# Reading a nanobody interface on an HPF/RaiA protein

The target is a ribosome-associated protein of the HPF/RaiA family from Bacteroidota, or possibly one domain of it. The site covers one face of a helix and the neighboring N-terminal strand, and the binder is a 121-residue nanobody.

Target sequence: MKIQFNTDKTIIGDERHEDFFTSQIATELDRFQSHISRIEAHLSDENGKKKGIGDMRCLLEARIEGKQPIAVSFQANTMEQAVSGALEKLKASLNTIIGHMQNH

Starting nanobody: QVQLVESGGGSVQAGGSLRLSCAASGVSSNIVMQGWFRQAPGKQREFVAAISVRYGGTYYADSVKGRFTITRDNAKNTMYLQMDSLKPEDTAVYYCNAAFRTKGRYFEVYWGQGTQVTVSS

Folding the sequences together gives this model.
Amino acid sequence: MKIQFNTDKTIIGDERHEDFFTSQIATELDRFQSHISRIEAHLSDENGKKKGIGDMRCLLEARIEGKQPIAVSFQANTMEQAVSGALEKLKASLNTIIGHMQNH
Amino acid sequence: QVQLVESGGGSVQAGGSLRLSCAASGVSSNIVMQGWFRQAPGKQREFVAAISVRYGGTYYADSVKGRFTITRDNAKNTMYLQMDSLKPEDTAVYYCNAAFRTKGRYFEVYWGQGTQVTVSS
């Protein structure tokens, strides 16, 4: 599965988190990989890096064979929660779309 | 070709401990992460724990933090999950996996066949 992962400049020095999050995306979406040509992920800190501000945002876009792209986002207090929430939204949308394709 | 083999599953009473192993063979130097996932009957597979191969950093699901410990023996290409203070809700098939980074930002995931863990009240 091809994954492009980007962060804004306020999330400097998080290379270990990038490895984890790209692996998480690949793992969580593995069952859909035959339908997905690319995942684009963007992680941003909406209010800076301070703990307790609660403004991490994850944007996920899936490029699907023969369909329009799906884009979802999720905002949470931590990077882990933002990515996890976006993945859950994306999986829900993919389940619906893949279910329609498989129910021909 | 990468192969992952889990072992160490079994039955234990609540409050007990188990240690799972995941031996990898055919391993490429491109492994970035290894992890444990679990699936209870009728539920989706869920994340349990992960370890960075390069950096050694560990990650845990909230439901297992403080009870489970993931480690890796790089010389043996073997990952371990120490499970302490087990609860009936930890009952599941546990799968190990490995995530590989390949050329051009491409990622591949390989799964083990799973090992059953049963925790009785």

Residues are numbered sequentially along each chain, without an antibody numbering scheme. All structures and effects on binding are computed, and none has been tested experimentally. Every substitution is in the nanobody, and each mutant is built from and compared with the current lead, initially the starting design.

## 1. Phe107Tyr and Val109Leu

Q: What happens when CDR3 takes Phe107Tyr and Val109Leu together?

A: Predicted affinity falls, and both are dropped. Tyr107 moves its backbone hydrogen bond from the target's Met1 to Ile3 and bonds to target Asp19, while Leu109 still rests on target Ala26. Nanobody Arg105 gains a salt bridge to target Glu18, but Arg101 and Trp111 lose their links to target Asp19 and Asp30. That rearrangement may be the cost.

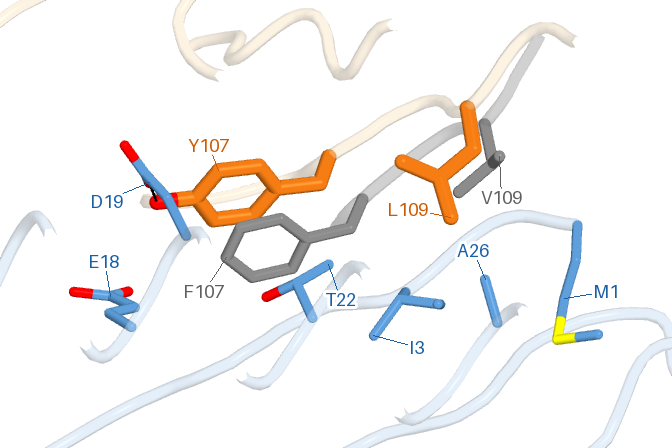
Phe107Tyr and Val109Leu near target Met1, Ile3, Asp19 and Ala26, with the old binder laid onto the new pose, old side chains gray, new ones orange and target residues blue. Throughout, dashed lines are the polar contacts of just the one model drawn; the description keeps to bonds found in a majority of the models.

## 2. Phe107Tyr

Q: What does Phe107Tyr do alone?

A: It is predicted to be harmless but no improvement, so Phe107 stays. Tyrosine keeps the backbone bond to target Met1 and the packing against Ile3 and Thr22. This points to Leu109, alone or in combination, as the previous mutant's problem.

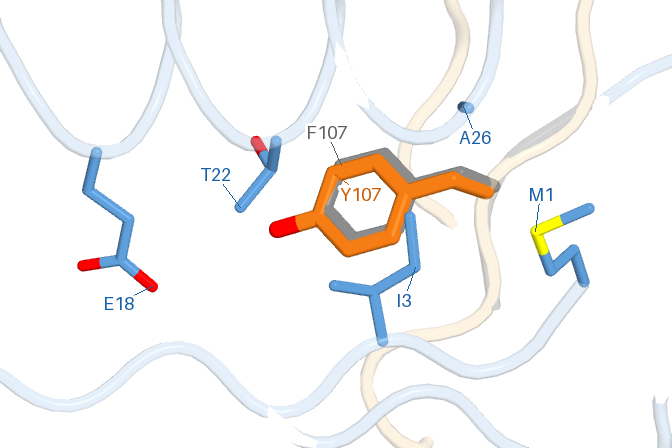
Phe107Tyr beside target Met1, Ile3 and Thr22.

## 3. Met33Ile

Q: How does Met33Ile, in CDR1, fare?

A: It is computed to be strongly unfavorable and is discarded. Methionine lies against target Asp19, Phe20 and Ser23, which the shorter, branched isoleucine hardly reaches. CDR3 also loses its hydrogen bonds to target Met1, Ile3 and Thr27, suggesting that position 33 helps seat the whole nanobody.

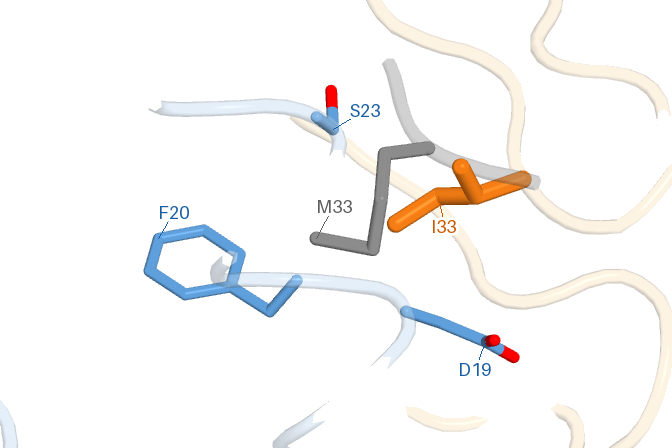
Met33Ile beside target Asp19, Phe20 and Ser23.

## 4. Tyr106Asn

Q: What follows from Tyr106Asn in CDR3?

A: Predicted affinity holds steady, and the current lead is unchanged. Asparagine packs against target Lys2 as tyrosine does and adds a hydrogen bond to its backbone. An aromatic ring appears dispensable here.

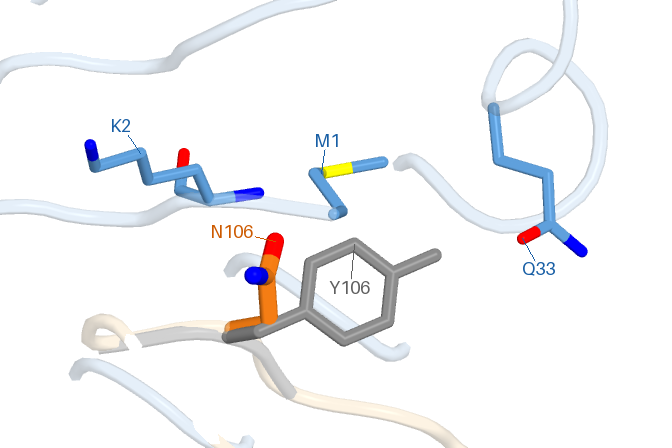
Tyr106Asn beside target Met1 and Lys2.

## 5. Asn97Gly, Arg105Gln and Phe107Trp

Q: What if CDR3 receives Asn97Gly, Arg105Gln and Phe107Trp?

A: Predicted affinity rises, making this the current lead. Gly97 gives up a hydrogen bond to target Thr27, while Gln105 preserves the backbone bond to target Ile3. Trp107 keeps phenylalanine's contacts and spreads onto target Ser23 and Ala26. Its larger ring plausibly fills the space between strand and helix better, though no substitution can be credited separately.

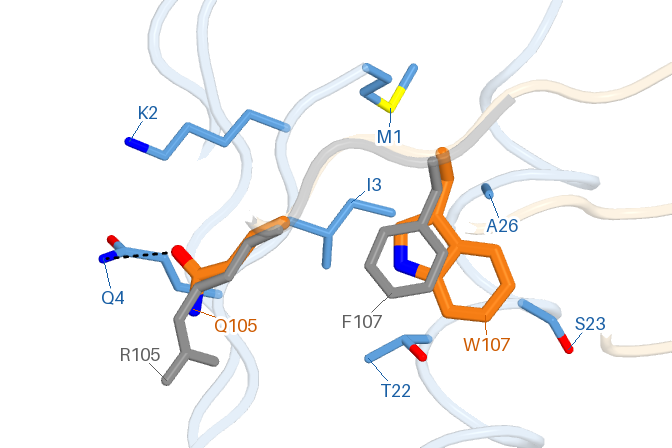
Phe107Trp and Arg105Gln beside target Met1, Ile3, Gln4, Thr22, Ser23 and Ala26.

## 6. Arg54Lys, Tyr55Lys and Tyr59Ser

Q: How does CDR2 respond to Arg54Lys, Tyr55Lys and Tyr59Ser?

A: The combination is predicted to be severely damaging and is set aside. Position 54 loses its salt bridge to target Asp19. Lys55 only grazes target Glu15 and Arg16, both of which tyrosine engages. Ser59 still meets target Phe20 but lacks the hydrogen bond to Arg16's backbone. The pose shifts, perhaps because so many anchors go at once.

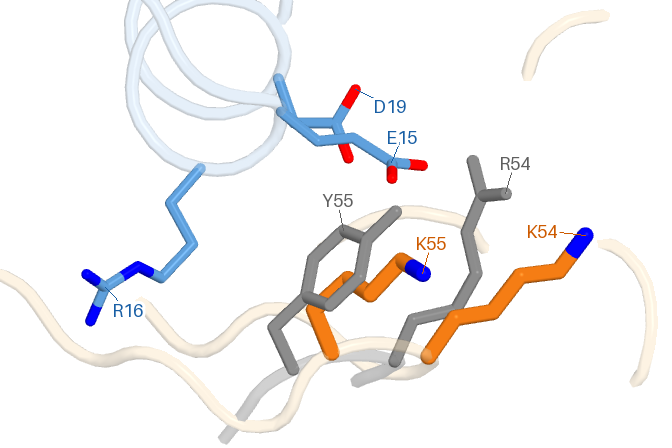
Tyr55Lys and Arg54Lys near target Glu15, Arg16 and Asp19.

## 7. Met33Tyr and Gly57Asp

Q: What comes of pairing Met33Tyr in CDR1 with Gly57Asp in CDR2?

A: The pair is computed to be favorable, and both are carried forward. Tyr33 extends methionine's coverage of target Phe20 and Ser23 to Gln24 and Thr27. Asp57 forms a salt bridge with target Arg16, where glycine has no lasting contact. Broader packing and complementary charge could each contribute.

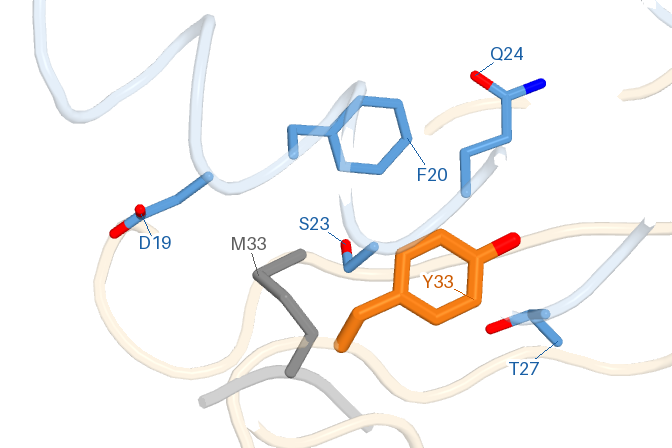
Met33Tyr beside target Phe20, Ser23, Gln24 and Thr27.

## 8. Tyr33Trp and Val109Pro

Q: What is the effect of Tyr33Trp with Val109Pro?

A: Predicted affinity falls, so neither is kept. Trp33 covers the same target residues as tyrosine, so its extra bulk reaches nothing new. Pro109 retains target Thr27 and Asp30 but leaves Ala26. Proline may also constrain CDR3 awkwardly, although either substitution could be responsible.

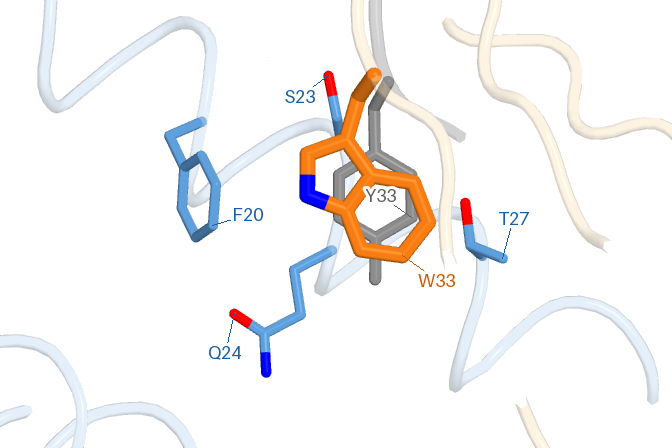
Tyr33Trp beside target Phe20, Ser23, Gln24 and Thr27.

## 9. Tyr33Leu and Trp107Thr

Q: And Tyr33Leu with Trp107Thr?

A: These are predicted to be very harmful, and the current lead stands. Leu33 lets go of target Gln24 and Thr27. Thr107 keeps the backbone bond to target Met1 and touches Ala26, but no longer covers Ile3, Thr22 or Ser23. Removing both rings probably leaves the center of the interface underfilled.

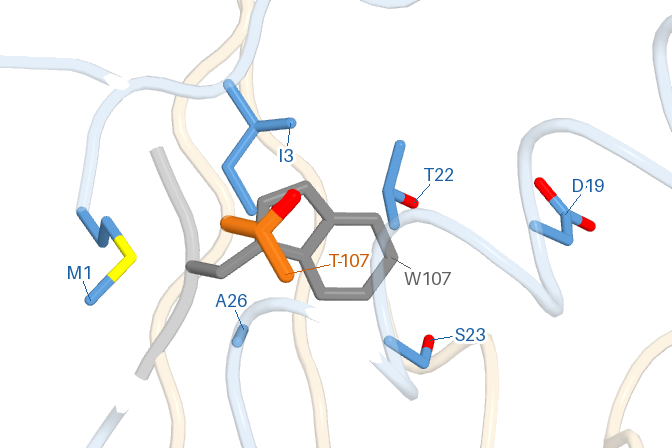
Trp107Thr near target Met1, Ile3, Thr22, Ser23 and Ala26.

## 10. Ala99Ile

Q: What does Ala99Ile do in CDR3?

A: It is computed to be unfavorable, so alanine remains. Both side chains meet target Ser23, but with isoleucine the pose shifts and nanobody Tyr33 slides from target Gln24 and Thr27 toward Asp19. There seems to be little room for added bulk.

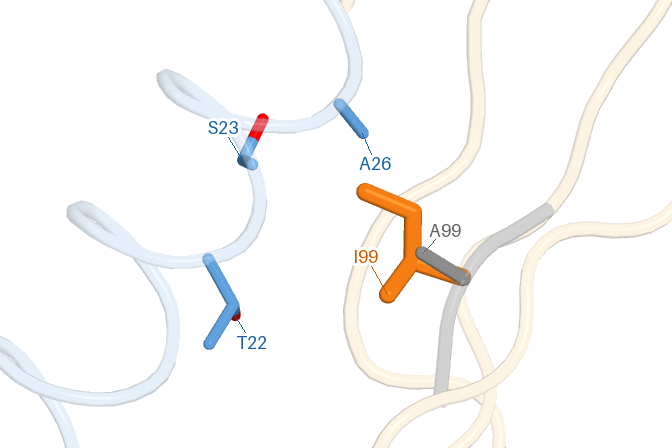
Ala99Ile near target Thr22, Ser23 and Ala26, with the old binder laid onto the new pose.

## 11. Tyr33Gly, Ser52Thr and Tyr55Ser

Q: How do Tyr33Gly and the CDR2 substitutions Ser52Thr and Tyr55Ser fare together?

A: Predicted affinity falls, and none is retained. Thr52 sits more firmly against target Phe20, and Ser55 still touches target Arg16. Gly33, however, merely brushes target Ser23. Losing tyrosine's broad contact with the helix is the likeliest cause.

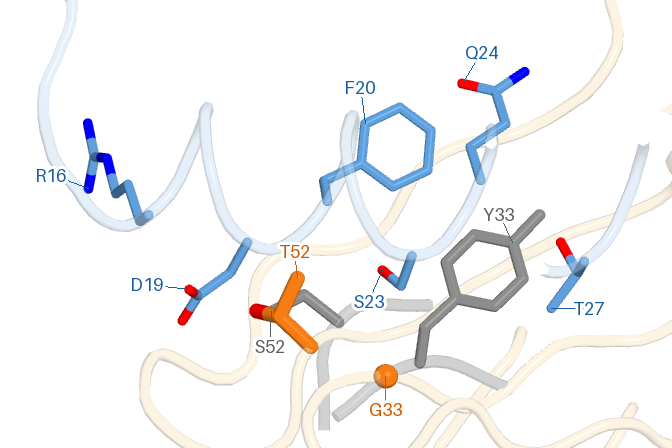
Tyr33Gly and Ser52Thr near target Phe20, Ser23, Gln24 and Thr27.

## 12. Arg54Lys

Q: What happens with Arg54Lys by itself?

A: It is predicted to be tolerated, with no gain, and is not adopted. In the current lead, arginine only skims target Glu15, whereas lysine forms a salt bridge with it. Nanobody Gln44 and Ala50 lose contacts elsewhere, which may offset the new bridge.

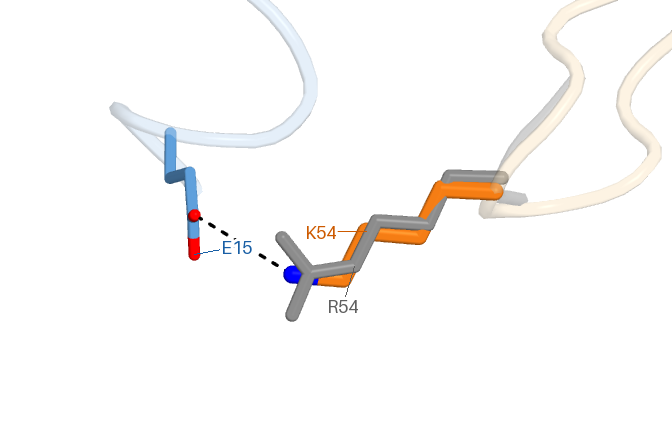
Arg54Lys beside target Glu15.

## 13. Tyr33Arg and Tyr55Arg

Q: What do Tyr33Arg and Tyr55Arg bring?

A: Predicted affinity falls sharply, and both tyrosines stay. Arg33 keeps much of the helix contact but misses target Thr27. Arg55 puts positive charge beside target Arg16, and nanobody Asp57 loses its salt bridge to that residue. Repulsion probably compounds the poorer packing.

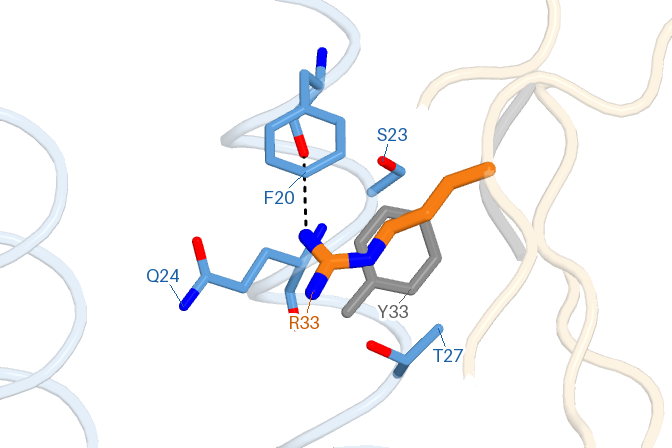
Tyr33Arg near target Phe20, Ser23, Gln24 and Thr27.

## 14. Tyr59Leu

Q: What is the result of Tyr59Leu in CDR2?

A: It is predicted to be advantageous and joins the current lead. Leucine keeps target Phe20 and exchanges contact with Glu80 for Gln24. Nanobody Ser52 and Asp57 now also pack against Phe20, although Ala50 moves off it. The compact hydrophobic side chain may let CDR2 close more snugly around the target's ring.

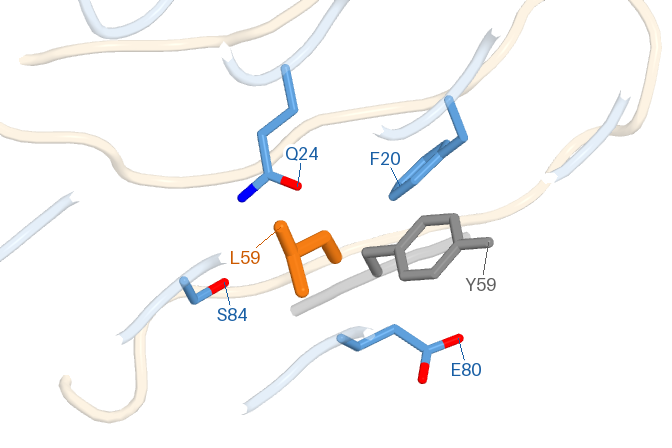
Tyr59Leu near target Phe20, Gln24 and Glu80.

## 15. Trp107Tyr and Val109Leu

Q: Back in CDR3, what about Trp107Tyr with Val109Leu?

A: The pair is computed to be highly unfavorable and is rejected. Tyr107 keeps tryptophan's partners and adds a hydrogen bond to target Thr22, while Leu109 touches target Ala26, Thr27 and Asp30 as valine does. These contacts do not explain the loss, though Leu109 again accompanies a predicted decline.

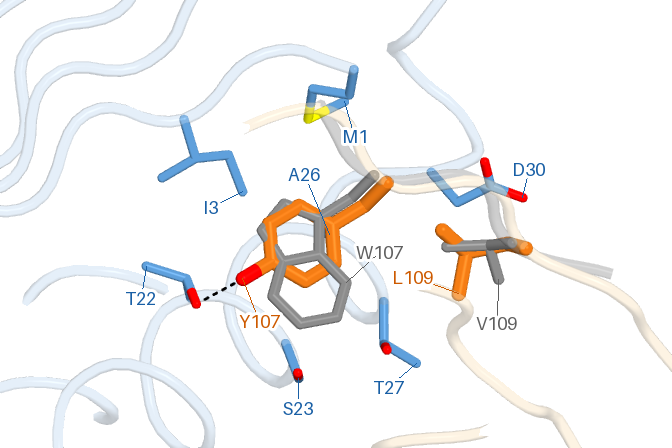
Trp107Tyr and Val109Leu beside target Ile3, Thr22, Ala26, Thr27 and Asp30.

## 16. Tyr55Lys, Asp57Phe and Ala99Gly

Q: What follows from Tyr55Lys, Asp57Phe and Ala99Gly?

A: The set is predicted to be harmful and goes no further. Lys55 replaces packing against target Arg16 with a nearby like charge. Phe57 gives up the Arg16 salt bridge and Phe20 contact, settling on target His17. Gly99, like alanine, scarcely meets the target, so the CDR2 changes seem the likelier cause.

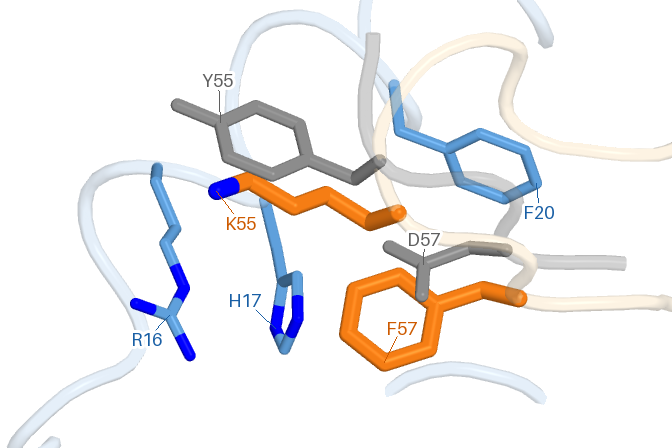
Asp57Phe and Tyr55Lys near target Arg16, His17 and Phe20.

## 17. Val32Ile, Tyr55Lys and Asp57Arg

Q: How does Val32Ile in CDR1 fare alongside Tyr55Lys and Asp57Arg?

A: Predicted affinity falls, leaving the current lead in place. Position 32 stays at the fringe of the interface, and Lys55 again brings positive charge close to target Arg16. Arg57 hydrogen-bonds to target His17 and forms a salt bridge with Glu80, but these apparently cannot make up for the poorer charge match at Arg16.

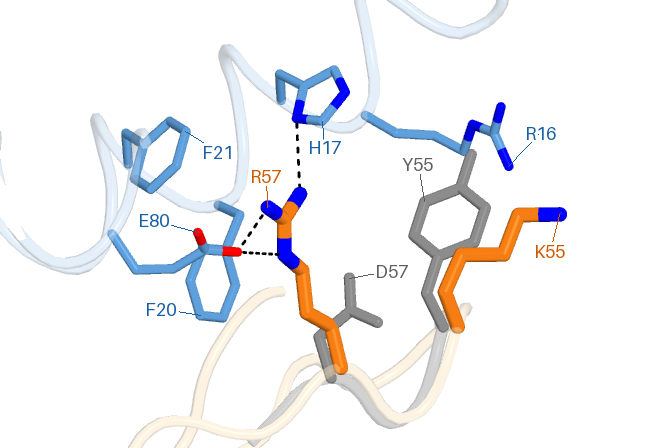
Asp57Arg and Tyr55Lys near target Arg16, His17, Phe20 and Glu80.

## 18. Leu59Phe and Tyr106Leu

Q: What happens with Leu59Phe and Tyr106Leu?

A: They are computed to be unfavorable together, and neither is kept. Leu106 still packs against target Lys2. Phe59 trades target Gln24 for Glu80, restoring the contacts tyrosine makes here, and nanobody Asp57 leaves target Phe20. This suggests that a ring suits position 59 less well, though Leu106 may contribute.

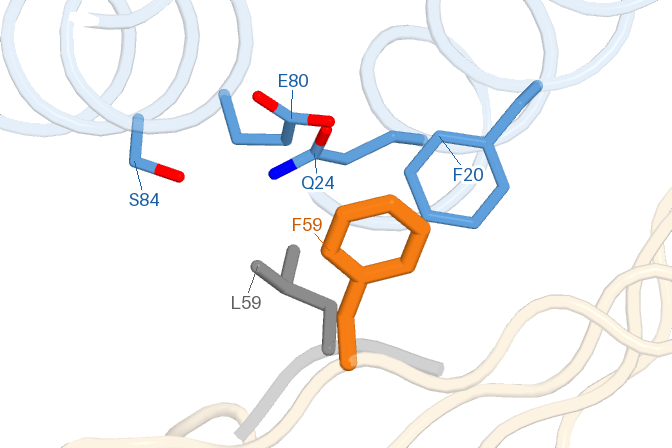
Leu59Phe near target Phe20, Gln24 and Glu80.

## 19. Gln105His and Val109Leu

Q: What is the effect of Gln105His with Val109Leu in CDR3?

A: Predicted affinity falls steeply, and both are discarded. His105 retains the backbone bond to target Ile3 and the contact with Gln4, but loses Lys2. Leu109 keeps valine's partners. So small a change in contacts hardly explains the drop, and suspicion returns to leucine, which is never tested alone.

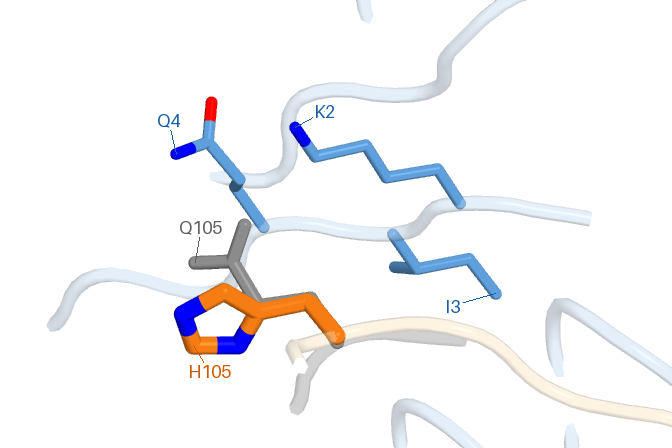
Gln105His beside target Lys2, Ile3 and Gln4.

## What the target wants

The best design overall is mutant 14, which carries Met33Tyr, Gly57Asp, Tyr59Leu, Asn97Gly, Arg105Gln and Phe107Trp. Its predicted affinity is far above that of the starting design, and its interface is modeled with confidence.

Final nanobody: QVQLVESGGGSVQAGGSLRLSCAASGVSSNIVYQGWFRQAPGKQREFVAAISVRYGDTLYADSVKGRFTITRDNAKNTMYLQMDSLKPEDTAVYYCGAAFRTKGQYWEVYWGQGTQVTVSS

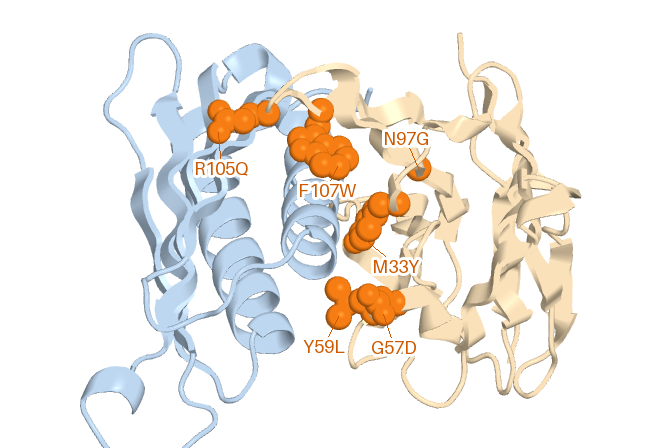
The final complex, with the target pale blue, the nanobody pale orange and side chains that differ from the start as orange spheres.

The predictions favor broad aromatic side chains at the center: nanobody Tyr33 across target Phe20, Ser23, Gln24 and Thr27, and Trp107 between target Ile3 and the helix. Nanobody positions 105 and 107 hold the target's first strand through backbone hydrogen bonds, while 106 accepts asparagine as well as tyrosine. Framework Phe37 and Trp111 add packing around target Thr27.

In CDR2, the predictions favor a compact hydrophobic leucine at 59 against target Phe20, with an acidic Asp57 and an uncharged Tyr55 facing target Arg16. Nanobody Arg101 supplies the opposite charge for target Asp19.

They argue against smaller side chains at 33, threonine at 107, added bulk at 99, replacing Val109, and positive charge beside target Arg16. Most of these lessons come from combined substitutions and remain inferences, but the models repeatedly show that an extra hydrogen bond or salt bridge need not raise predicted affinity.